The target was an IDEAL domain-containing protein from Bacillaceae.

Target sequence: MYEKQYPNEGAVLFNQPEEKSSYGPMAEQVLKEAIFQFQRKKLMEKIDEALAAGNKPLFFKLSAQYNDLLKKYGA

Starting nanobody binder, numbered sequentially along the chain: QLQLVESGGGLVQAGGSLRLSCTASGSADDMGWFRQGPGKEREFVAYINLKDGSTYYADSVKGRFTISRDNAKNTLYLQMNSLKSEDTAVYYCAANPTWGIYLMVWGKGTRVTVSS

The predicted pose of the binder on its target:
């Protein structure tokens, strides 16, 4: 998902070749992605709990929050 | 695949009423309404289970808004009564096509403006 946002040479993940590291901007990007992944994981856990409980209104609401989270960080 | 088209938005005075419609081009298990006010995050408004008819509302709209569906027309409605300025928002129709898949289908939205 977040890999689609990087139309670049090679692995533009948080672990780029050290020769081209932009310490300030790269550190900021790594933090943003870590926050996104943490939030996504927490939301997926809640969705899985709603599914296991058969709680359809809650699942509906959480699905919308998941979509909005993806839009905020990947849009 | 499933497409949703909202209509019925407009300008209305506080205390007034407005009915939103959402026509679906396919089937879904669940449908509902969300809204996004200026500078705000999108928030849940109302939910309906299309198989058993059960409903659920956000606290801010309970007693004022009613969600319903005309199965023959494959159309979802939101009746909004006693409108307040804080109800001003773009209203989105949303659907889950299949239980267990958290990919939502969204309409383009219809704008509601409540003037005081």
């Amino acid at each position: 998902m977040y890999e689609k946002q990087y139309p670049n040479e090679g692995a533009v993940l948080f672990n780029q070749p050290e020769e081209k590291s932009s310490y300030g901007p790269m550190a900021e990007q790594v933090l943003k992605e870590a926050i996104f992944q943490f939030q996504r994981k927490k939301l997926m856990e809640k969705i899985d709990e709603a599914l296991a409980a058969g709680n359809k209104p809650l699942f509906f609401k959480l699905s919308a929050q998941y979509n909005d989270l993806l839009k905020k960080y990947g849009a | 695949q499933l497409q949703l088209v909202e209509s019925g938005g407009g300008l209305v005075q506080a205390g007034g009423s407005l009915r939103l419609s959402c026509t679906a081009s396919g089937s879904a298990d669940d449908m509902g309404w969300f809204r996004q006010g200026p500078g705000k995050e999108r928030e849940f408004v109302a939910y309906i289970n299309l198989k058993d008819g059960s409903t659920y509302y956000a606290d801010s709209v309970k007693g004022r808004f009613t969600i319903s569906r005309d199965n023959a027309k494959n159309t979802l409605y939101l009746q909004m009564n006693s409108l307040k300025s804080e109800d001003t928002a773009v209203y989105y129709c949303a659907a889950n096509p299949t239980w267990g898949i958290y990919l939502m289908v969204w309409g383009k939205g219809t704008r509601v403006t409540v003037s005081s």

All structures and changes in binding described here came from computation, not from measurement.

The first step changed binder Asp30 to Lys and Tyr102 to Val. In the starting design, which served as the baseline, Asp30 lay against target Phe60, and Tyr102 against target Ile47, Phe59 and Tyr66. The variant was predicted to lose much of its affinity and was set aside. It could not be placed reliably on the target. The charge reversal, the shorter reach of valine, or both may have been responsible.

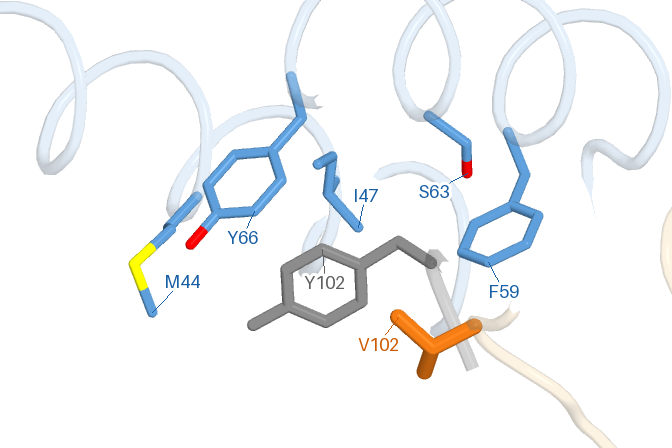
Binder Tyr102 to Val, overlaid on the baseline pose near target Met44, Ile47, Phe59, Ser63 and Tyr66, with the old side chain gray, the new one orange and target residues blue. Throughout, dashed lines are the polar contacts of just the one model drawn; only those that persist from model to model count as bonds in the text.

The next step combined Gly32 to Ile with Ala94 to Val, at two binder positions that only grazed target Phe60. For this variant, the computed affinity declined sharply, and no dependable binding geometry emerged. Both substitutions added bulk, so either could have crowded the phenylalanine ring.

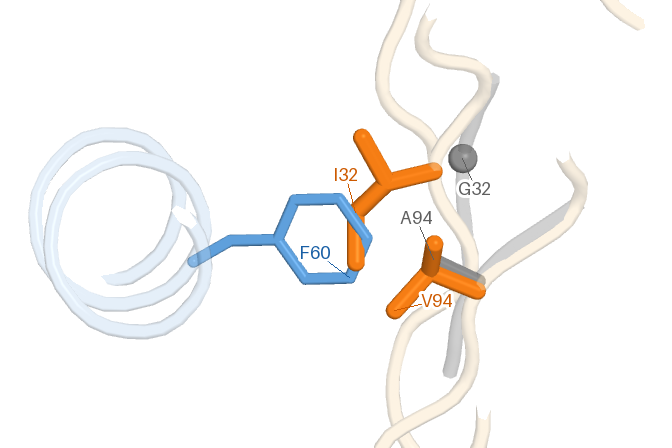
Binder Gly32 to Ile and Ala94 to Val, overlaid on the baseline pose beside target Phe60.

Binder Tyr47, which rested against target Lys56, Pro57 and Phe60, was then changed to Ile. Predicted affinity following this substitution turned out far lower, and the binder's placement became uncertain. Isoleucine is hydrophobic but lacks a broad, flat ring, which suggested that shape and reach mattered at this position.

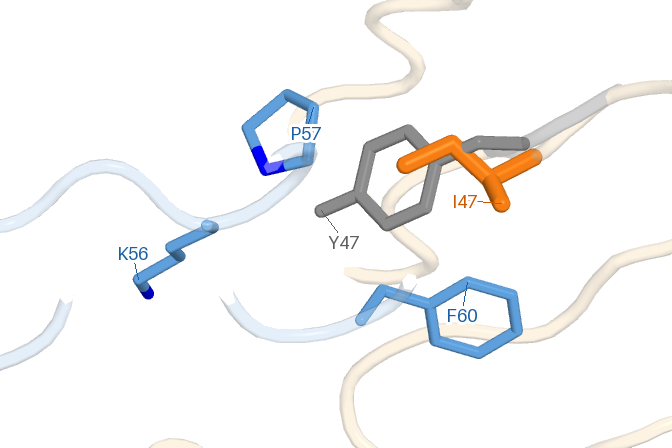
Binder Tyr47 to Ile, superimposed on the baseline pose with target Lys56, Pro57 and Phe60.

The substitution Met104 to Leu altered a binder residue in contact with target Phe60, Ser63 and Ala64. Carrying it, the binder was predicted to bind better than the baseline, and this variant became the new baseline. Leu104 kept those contacts and added a backbone hydrogen bond to target Asn67. Nearby, binder Tyr102 reached target Met44, binder Leu103 met target Tyr66, and binder Trp106 formed a hydrogen bond to target Asn67. Leucine is similar in size to methionine but less flexible, and it may have seated the whole loop more closely against the helical surface.

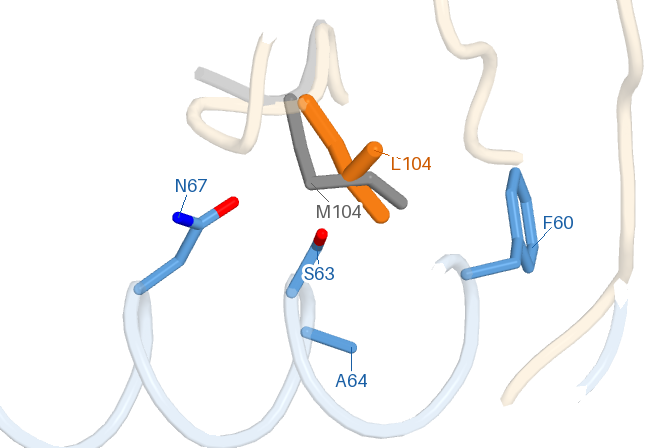
Binder Met104 to Leu beside target Phe60, Ser63, Ala64 and Asn67.

Next came Ala95 to Val, at a binder position with only marginal contact to target Phe60. The Val95 variant lost affinity in the prediction and was not kept. Valine touched Phe60 just as faintly, so the contacts did not explain the loss.

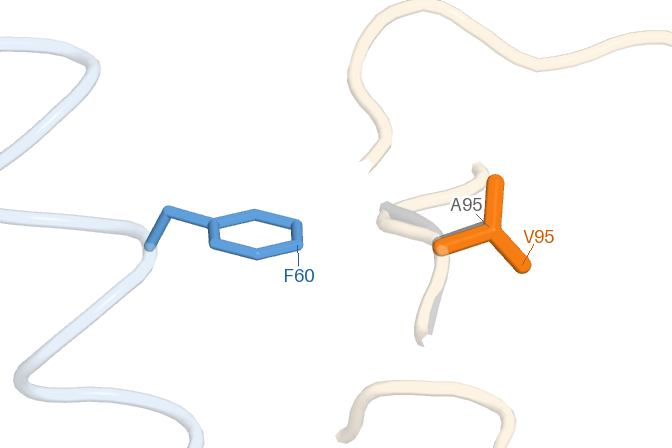
Binder Ala95 to Val near target Phe60.

The following step changed binder Tyr47 to Met, Trp99 to Val and Tyr102 to Trp. Tyr47 had covered target Lys56, Pro57 and Phe60, and Trp99 target Leu51, Gly54, Lys56 and Phe59. Tyr102 had lain among target Met44, Ile47, Phe59, Ser63 and Tyr66, with a backbone hydrogen bond to Asn67. For the combined variant, the modelled affinity declined.

Met47 no longer reached target Pro57, Val99 made no lasting contact, and Trp102 lacked the links to target Ser63 and Asn67. Binder Asn96 also left target Phe60. New contacts elsewhere, including a salt bridge from binder Asp30 to target Lys56, apparently did not make up for these losses, whose separate costs could not be told apart.

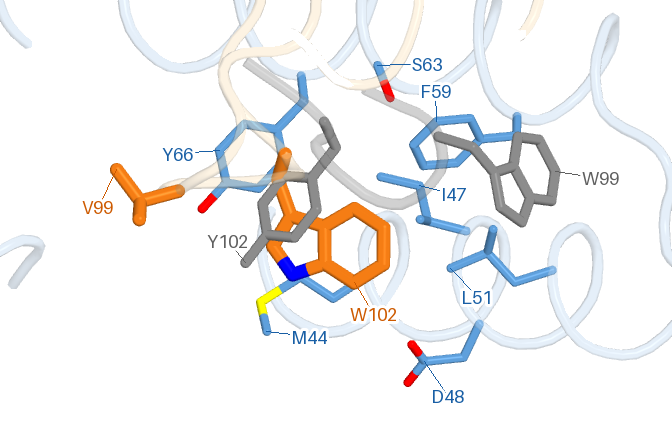
Binder Tyr102 to Trp and Trp99 to Val among target Met44, Ile47, Leu51, Phe59 and Tyr66.

Binder Ala95, still at the fringe of target Phe60, was next changed to Leu. Computed affinity following this substitution turned out essentially unchanged, and the baseline kept alanine. Leucine also only brushed the ring. Since it is larger than valine, size alone could not account for the earlier loss; valine's branching next to the backbone was a possible cause.

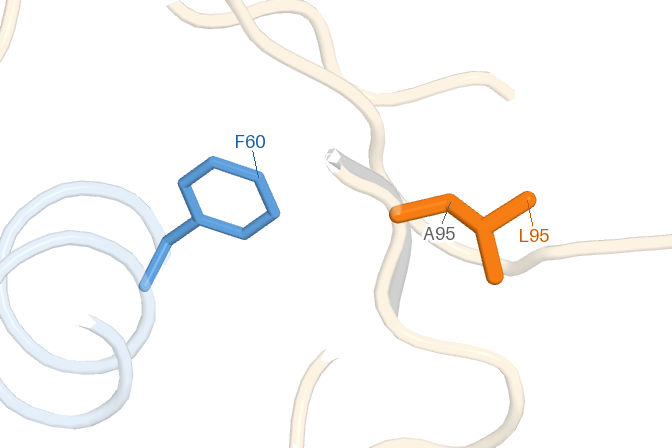
Binder Ala95 to Leu near target Phe60.

The substitution Gly32 to Glu placed an acidic side chain where the binder had scarcely met target Phe60. Carrying Glu32, the binder was expected to bind far worse than the baseline, and no trustworthy complex was obtained. A charge buried beside an aromatic ring can be costly, although simple lack of room was also plausible.

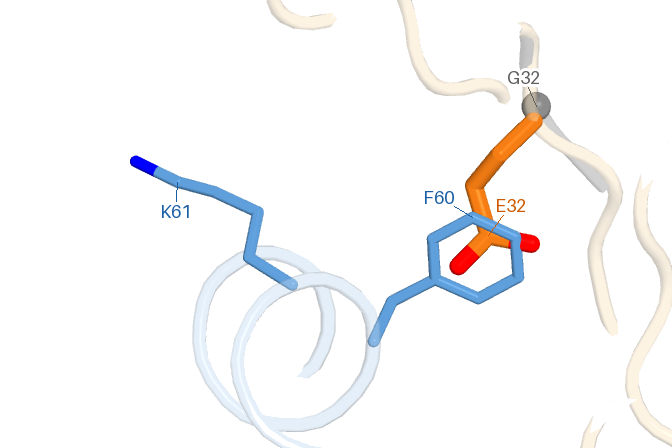
Binder Gly32 to Glu, overlaid on the baseline pose with target Phe60 and Lys61.

Three conservative binder substitutions were then made together: Tyr56 to Phe, Tyr102 to Phe and Leu104 to Ile. Tyr56 had touched target Pro57, Tyr102 the target patch around Ile47 and Phe59, and Leu104 target Phe60, Ser63 and Ala64. The variant was predicted to lose affinity. Phe56 and Ile104 preserved their packing, but Phe102 lost target Phe59, binder Leu103 lost target Tyr66, and the backbone hydrogen bonds from positions 102 and 104 to target Asn67 disappeared. Small changes in shape may thus have shifted the loop, though none was tested alone.

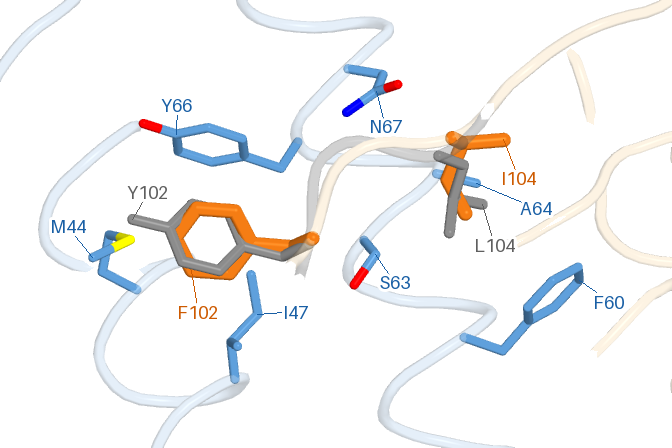
Binder Tyr102 to Phe and Leu104 to Ile with target Met44, Ile47, Phe60, Tyr66 and Asn67.

Another step changed binder Trp99 to Val, Tyr102 to Met and Leu104 to Thr. The original residues had covered a largely hydrophobic stretch of the target that included Ile47, Leu51, Phe59, Phe60 and Tyr66. For this variant, the predicted affinity fell steeply, leaving no well-defined pose. Removing two aromatic rings and shortening the leucine probably took away too much nonpolar surface at once.

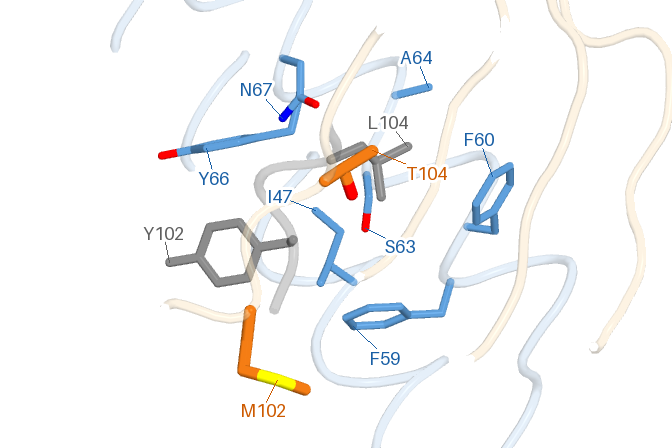
Binder Tyr102 to Met and Leu104 to Thr, laid onto the baseline pose near target Ile47, Phe59, Phe60 and Tyr66.

Binder Asn49 to Asp was then combined with Tyr102 to Ser and Leu104 to Asp. Asn49 had just reached target Lys56, whereas Tyr102 and Leu104 had sat against the target surface around Phe59 and Phe60. Modelled affinity following these substitutions turned out much lower, and the binder found no settled position. Small polar or charged groups at 102 and 104 would plausibly suit that surface poorly, since they must shed water with little in return.

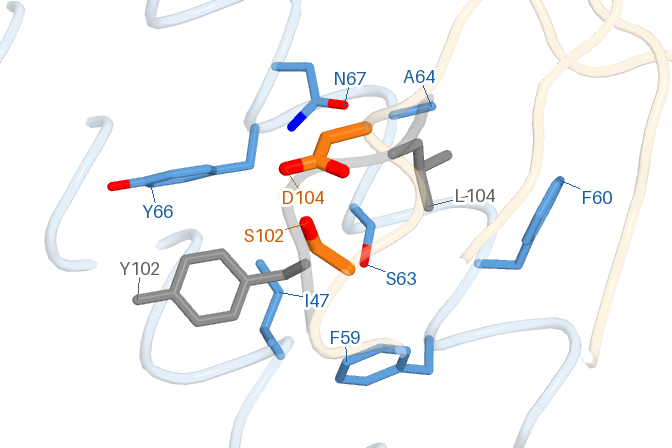
Binder Tyr102 to Ser and Leu104 to Asp, laid onto the baseline pose near target Ile47, Phe59, Phe60 and Ala64.

The next pair was binder Tyr102 to His and Leu103 to Phe. Both old residues had touched target Tyr66, and Tyr102 also target Met44, Ile47, Phe59 and Ser63. Carrying this pair, the binder was predicted to bind far worse than the baseline. Yet His102 retained most of the packing, with its backbone hydrogen bond moving from target Asn67 to Ser63, and Phe103 added target Leu70. The contacts did not account for so large a loss; histidine's polarity in a hydrophobic patch was one possibility.

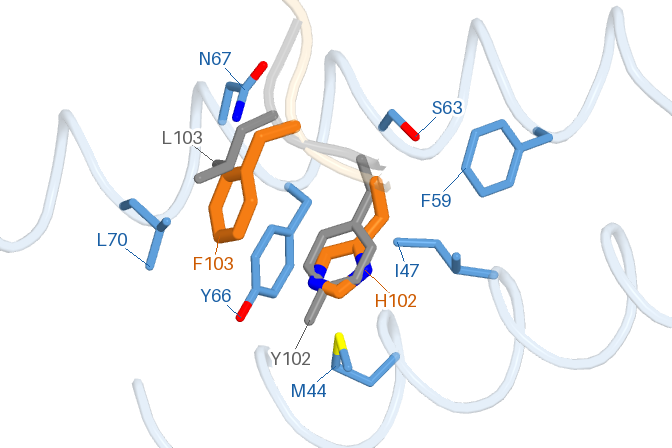
Binder Tyr102 to His and Leu103 to Phe with target Met44, Ile47, Ser63, Tyr66 and Leu70.

Binder Asn49 to Asp was tried again, now with Tyr102 to Ile. Asn49 had made only glancing contact with target Lys56, while Tyr102 had occupied the patch formed by target Met44, Ile47, Phe59, Ser63 and Tyr66. The variant gained predicted affinity and became the baseline.

Asp49 formed a salt bridge with target Lys56. Ile102 gave up target Phe59 but held the rest of the patch, and its backbone hydrogen bond went to target Ser63 in place of Asn67. The gain could have come from the charge pair, the compact hydrophobic side chain, or both. The result also pointed to Ser102 and Asp104 as the likelier causes of the earlier loss involving Asp49.

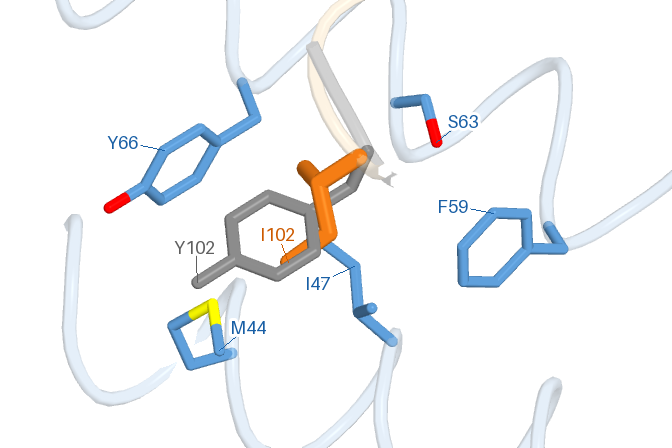
Binder Tyr102 to Ile among target Met44, Ile47, Phe59, Ser63 and Tyr66.

The following step changed binder Tyr47 to Trp, Ile101 to Leu and Ile102 to Arg. Tyr47 had rested on target Lys56, Pro57 and Phe60, Ile101 had skimmed target Phe59 and Ser63, and Ile102 had contacted target Met44, Ile47, Ser63 and Tyr66. For this variant, the computed affinity declined greatly, and no reliable arrangement was found. A charge in the hydrophobic patch or an oversized ring at 47 could each have disrupted the fit.

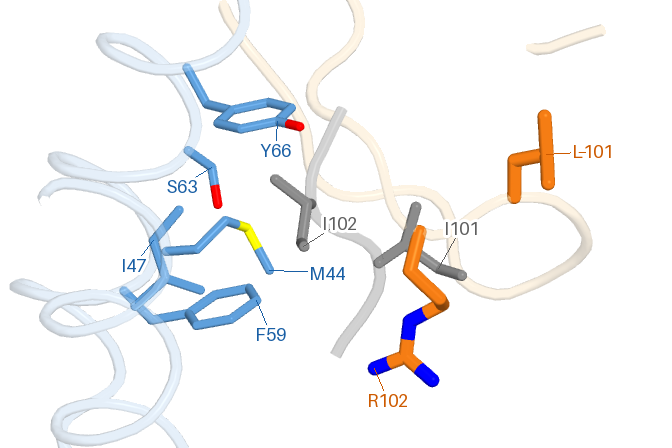
Binder Ile102 to Arg and Ile101 to Leu, overlaid on the baseline pose with target Met44, Ile47, Phe59, Ser63 and Tyr66.

Binder Gly32, at the edge of target Phe60, was then changed to Asn. Predicted affinity following this substitution turned out far lower, with the binding geometry unresolved. Because asparagine is neutral, charge could not be the whole difficulty at this position.

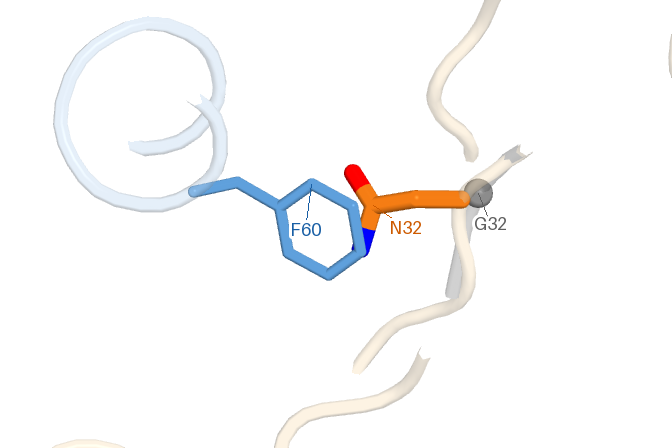
Binder Gly32 to Asn, superimposed on the baseline pose beside target Phe60.

Next, binder Met31 to Val, Tyr47 to Val and Ile101 to Met were combined. Tyr47 had spanned target Lys56, Pro57 and Phe60, while Met31 had only brushed target Phe60, and Ile101 target Phe59 and Ser63. Carrying these substitutions, the binder was expected to bind much worse than the baseline. The light contacts persisted, but Val47 no longer reached target Lys56. This agreed with the earlier result for isoleucine at 47, although the other substitutions may have contributed.

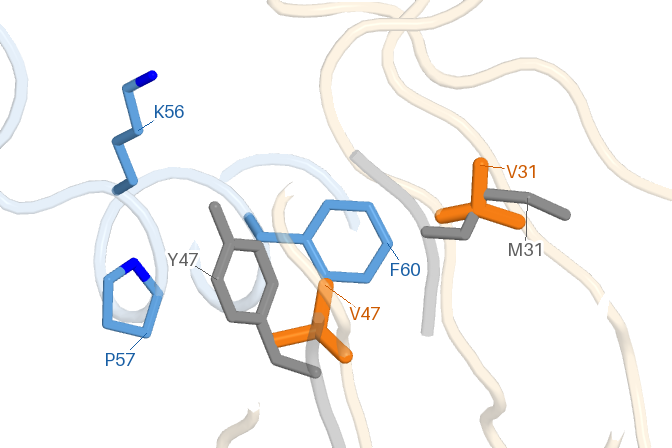
Binder Tyr47 to Val and Met31 to Val with target Lys56, Pro57 and Phe60.

The substitution Gly32 to Met put a flexible, nonpolar side chain where the binder had grazed target Phe60. The Met32 variant was predicted to lose a great deal of affinity, and it had no convincing pose. Charged, polar and hydrophobic replacements had now fared alike, suggesting a need for the space or backbone freedom that glycine provides.

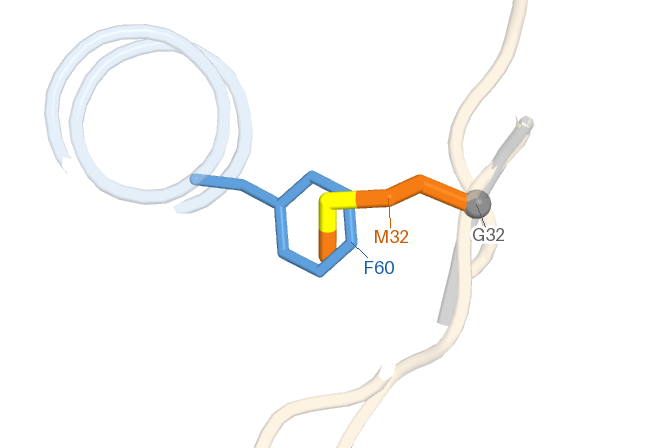
Binder Gly32 to Met, superimposed on the baseline pose beside target Phe60.

Binder Ala94 to Lys was paired with Trp99 to Asp. Ala94 had hardly contacted target Phe60, whereas Trp99 had lain across target Leu51, Gly54, Lys56 and Phe59. For this variant, the modelled affinity dropped sharply, and the binder could not be positioned with any certainty. Aspartate probably could not replace the broad indole surface, and lysine may have fitted poorly in a space that had held a methyl group.

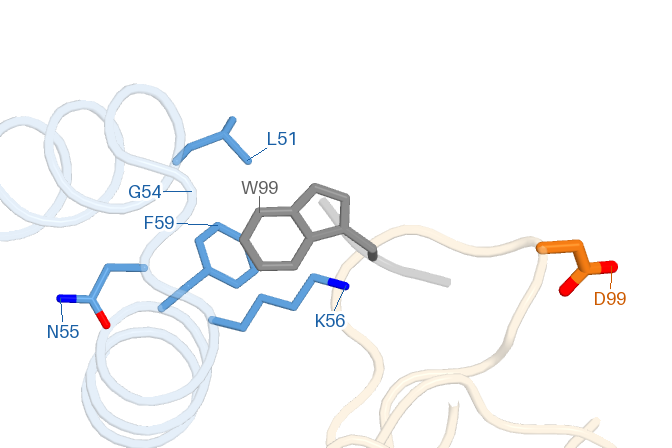
Binder Trp99 to Asp, overlaid on the baseline pose with target Leu51, Gly54, Asn55, Lys56 and Phe59.

Another step changed binder Lys51 to Asn, Asn96 to Ala and Ile101 to Ser. Lys51 had made no persistent target contact, Asn96 had leaned on target Phe60, and Ile101 had skimmed target Phe59 and Ser63. Carrying all three, the binder was predicted to bind better than the baseline, and they were retained. Contacts at these positions stayed the same, while binder Trp99 lost target Gly54 and binder Ile102 lost its backbone hydrogen bond to target Ser63, so the contacts did not explain the gain. Alanine may have suited the phenylalanine ring better than a polar amide, but its effect was not isolated.

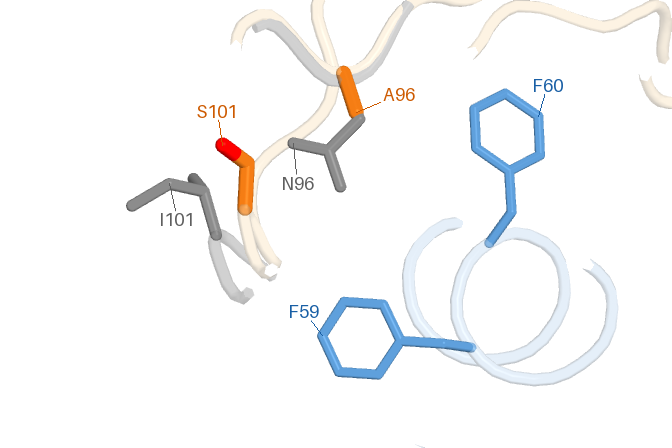
Binder Asn96 to Ala and Ile101 to Ser near target Phe59 and Phe60.

This variant was the best overall and was predicted to bind far better than the starting design. It differed from the start by Asp49, Asn51, Ala96, Ser101, Ile102 and Leu104.

Final binder sequence: QLQLVESGGGLVQAGGSLRLSCTASGSADDMGWFRQGPGKEREFVAYIDLNDGSTYYADSVKGRFTISRDNAKNTLYLQMNSLKSEDTAVYYCAAAPTWGSILLVWGKGTRVTVSS

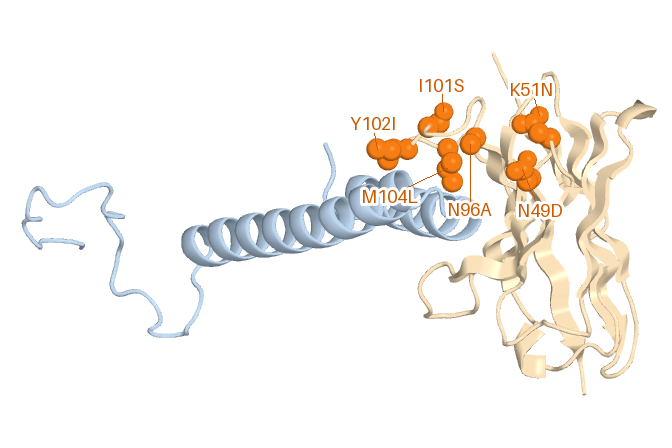
The final complex, with the target pale blue, the binder pale orange and side chains that differ from the start shown as orange spheres.

The predictions favored a binder that surrounded target Phe60 without crowding it, using Asp30, Phe34, Tyr47, Ala96 and Leu104, with glycine at 32. Single substitutions gave the clearest support for that glycine, for the tyrosine ring at 47, and for leucine over methionine at 104. Combined substitutions suggested a large aromatic residue at binder position 99, against target Leu51 and Phe59, and a hydrophobic one such as isoleucine at 102, against target Met44, Ile47 and Tyr66. Around this core, the favored design had salt bridges from binder Asp49 to target Lys56 and from binder Arg42 to target Asp68, together with hydrogen bonds from binder Ile102, Leu104 and Trp106 to target Asn67.

In the binder, the predictions argued against adding a side chain at 32, placing a short branched residue at 47, or using valine at 95. Less directly, they disfavored small residues at 99 and strongly polar or charged ones at 102 and 104.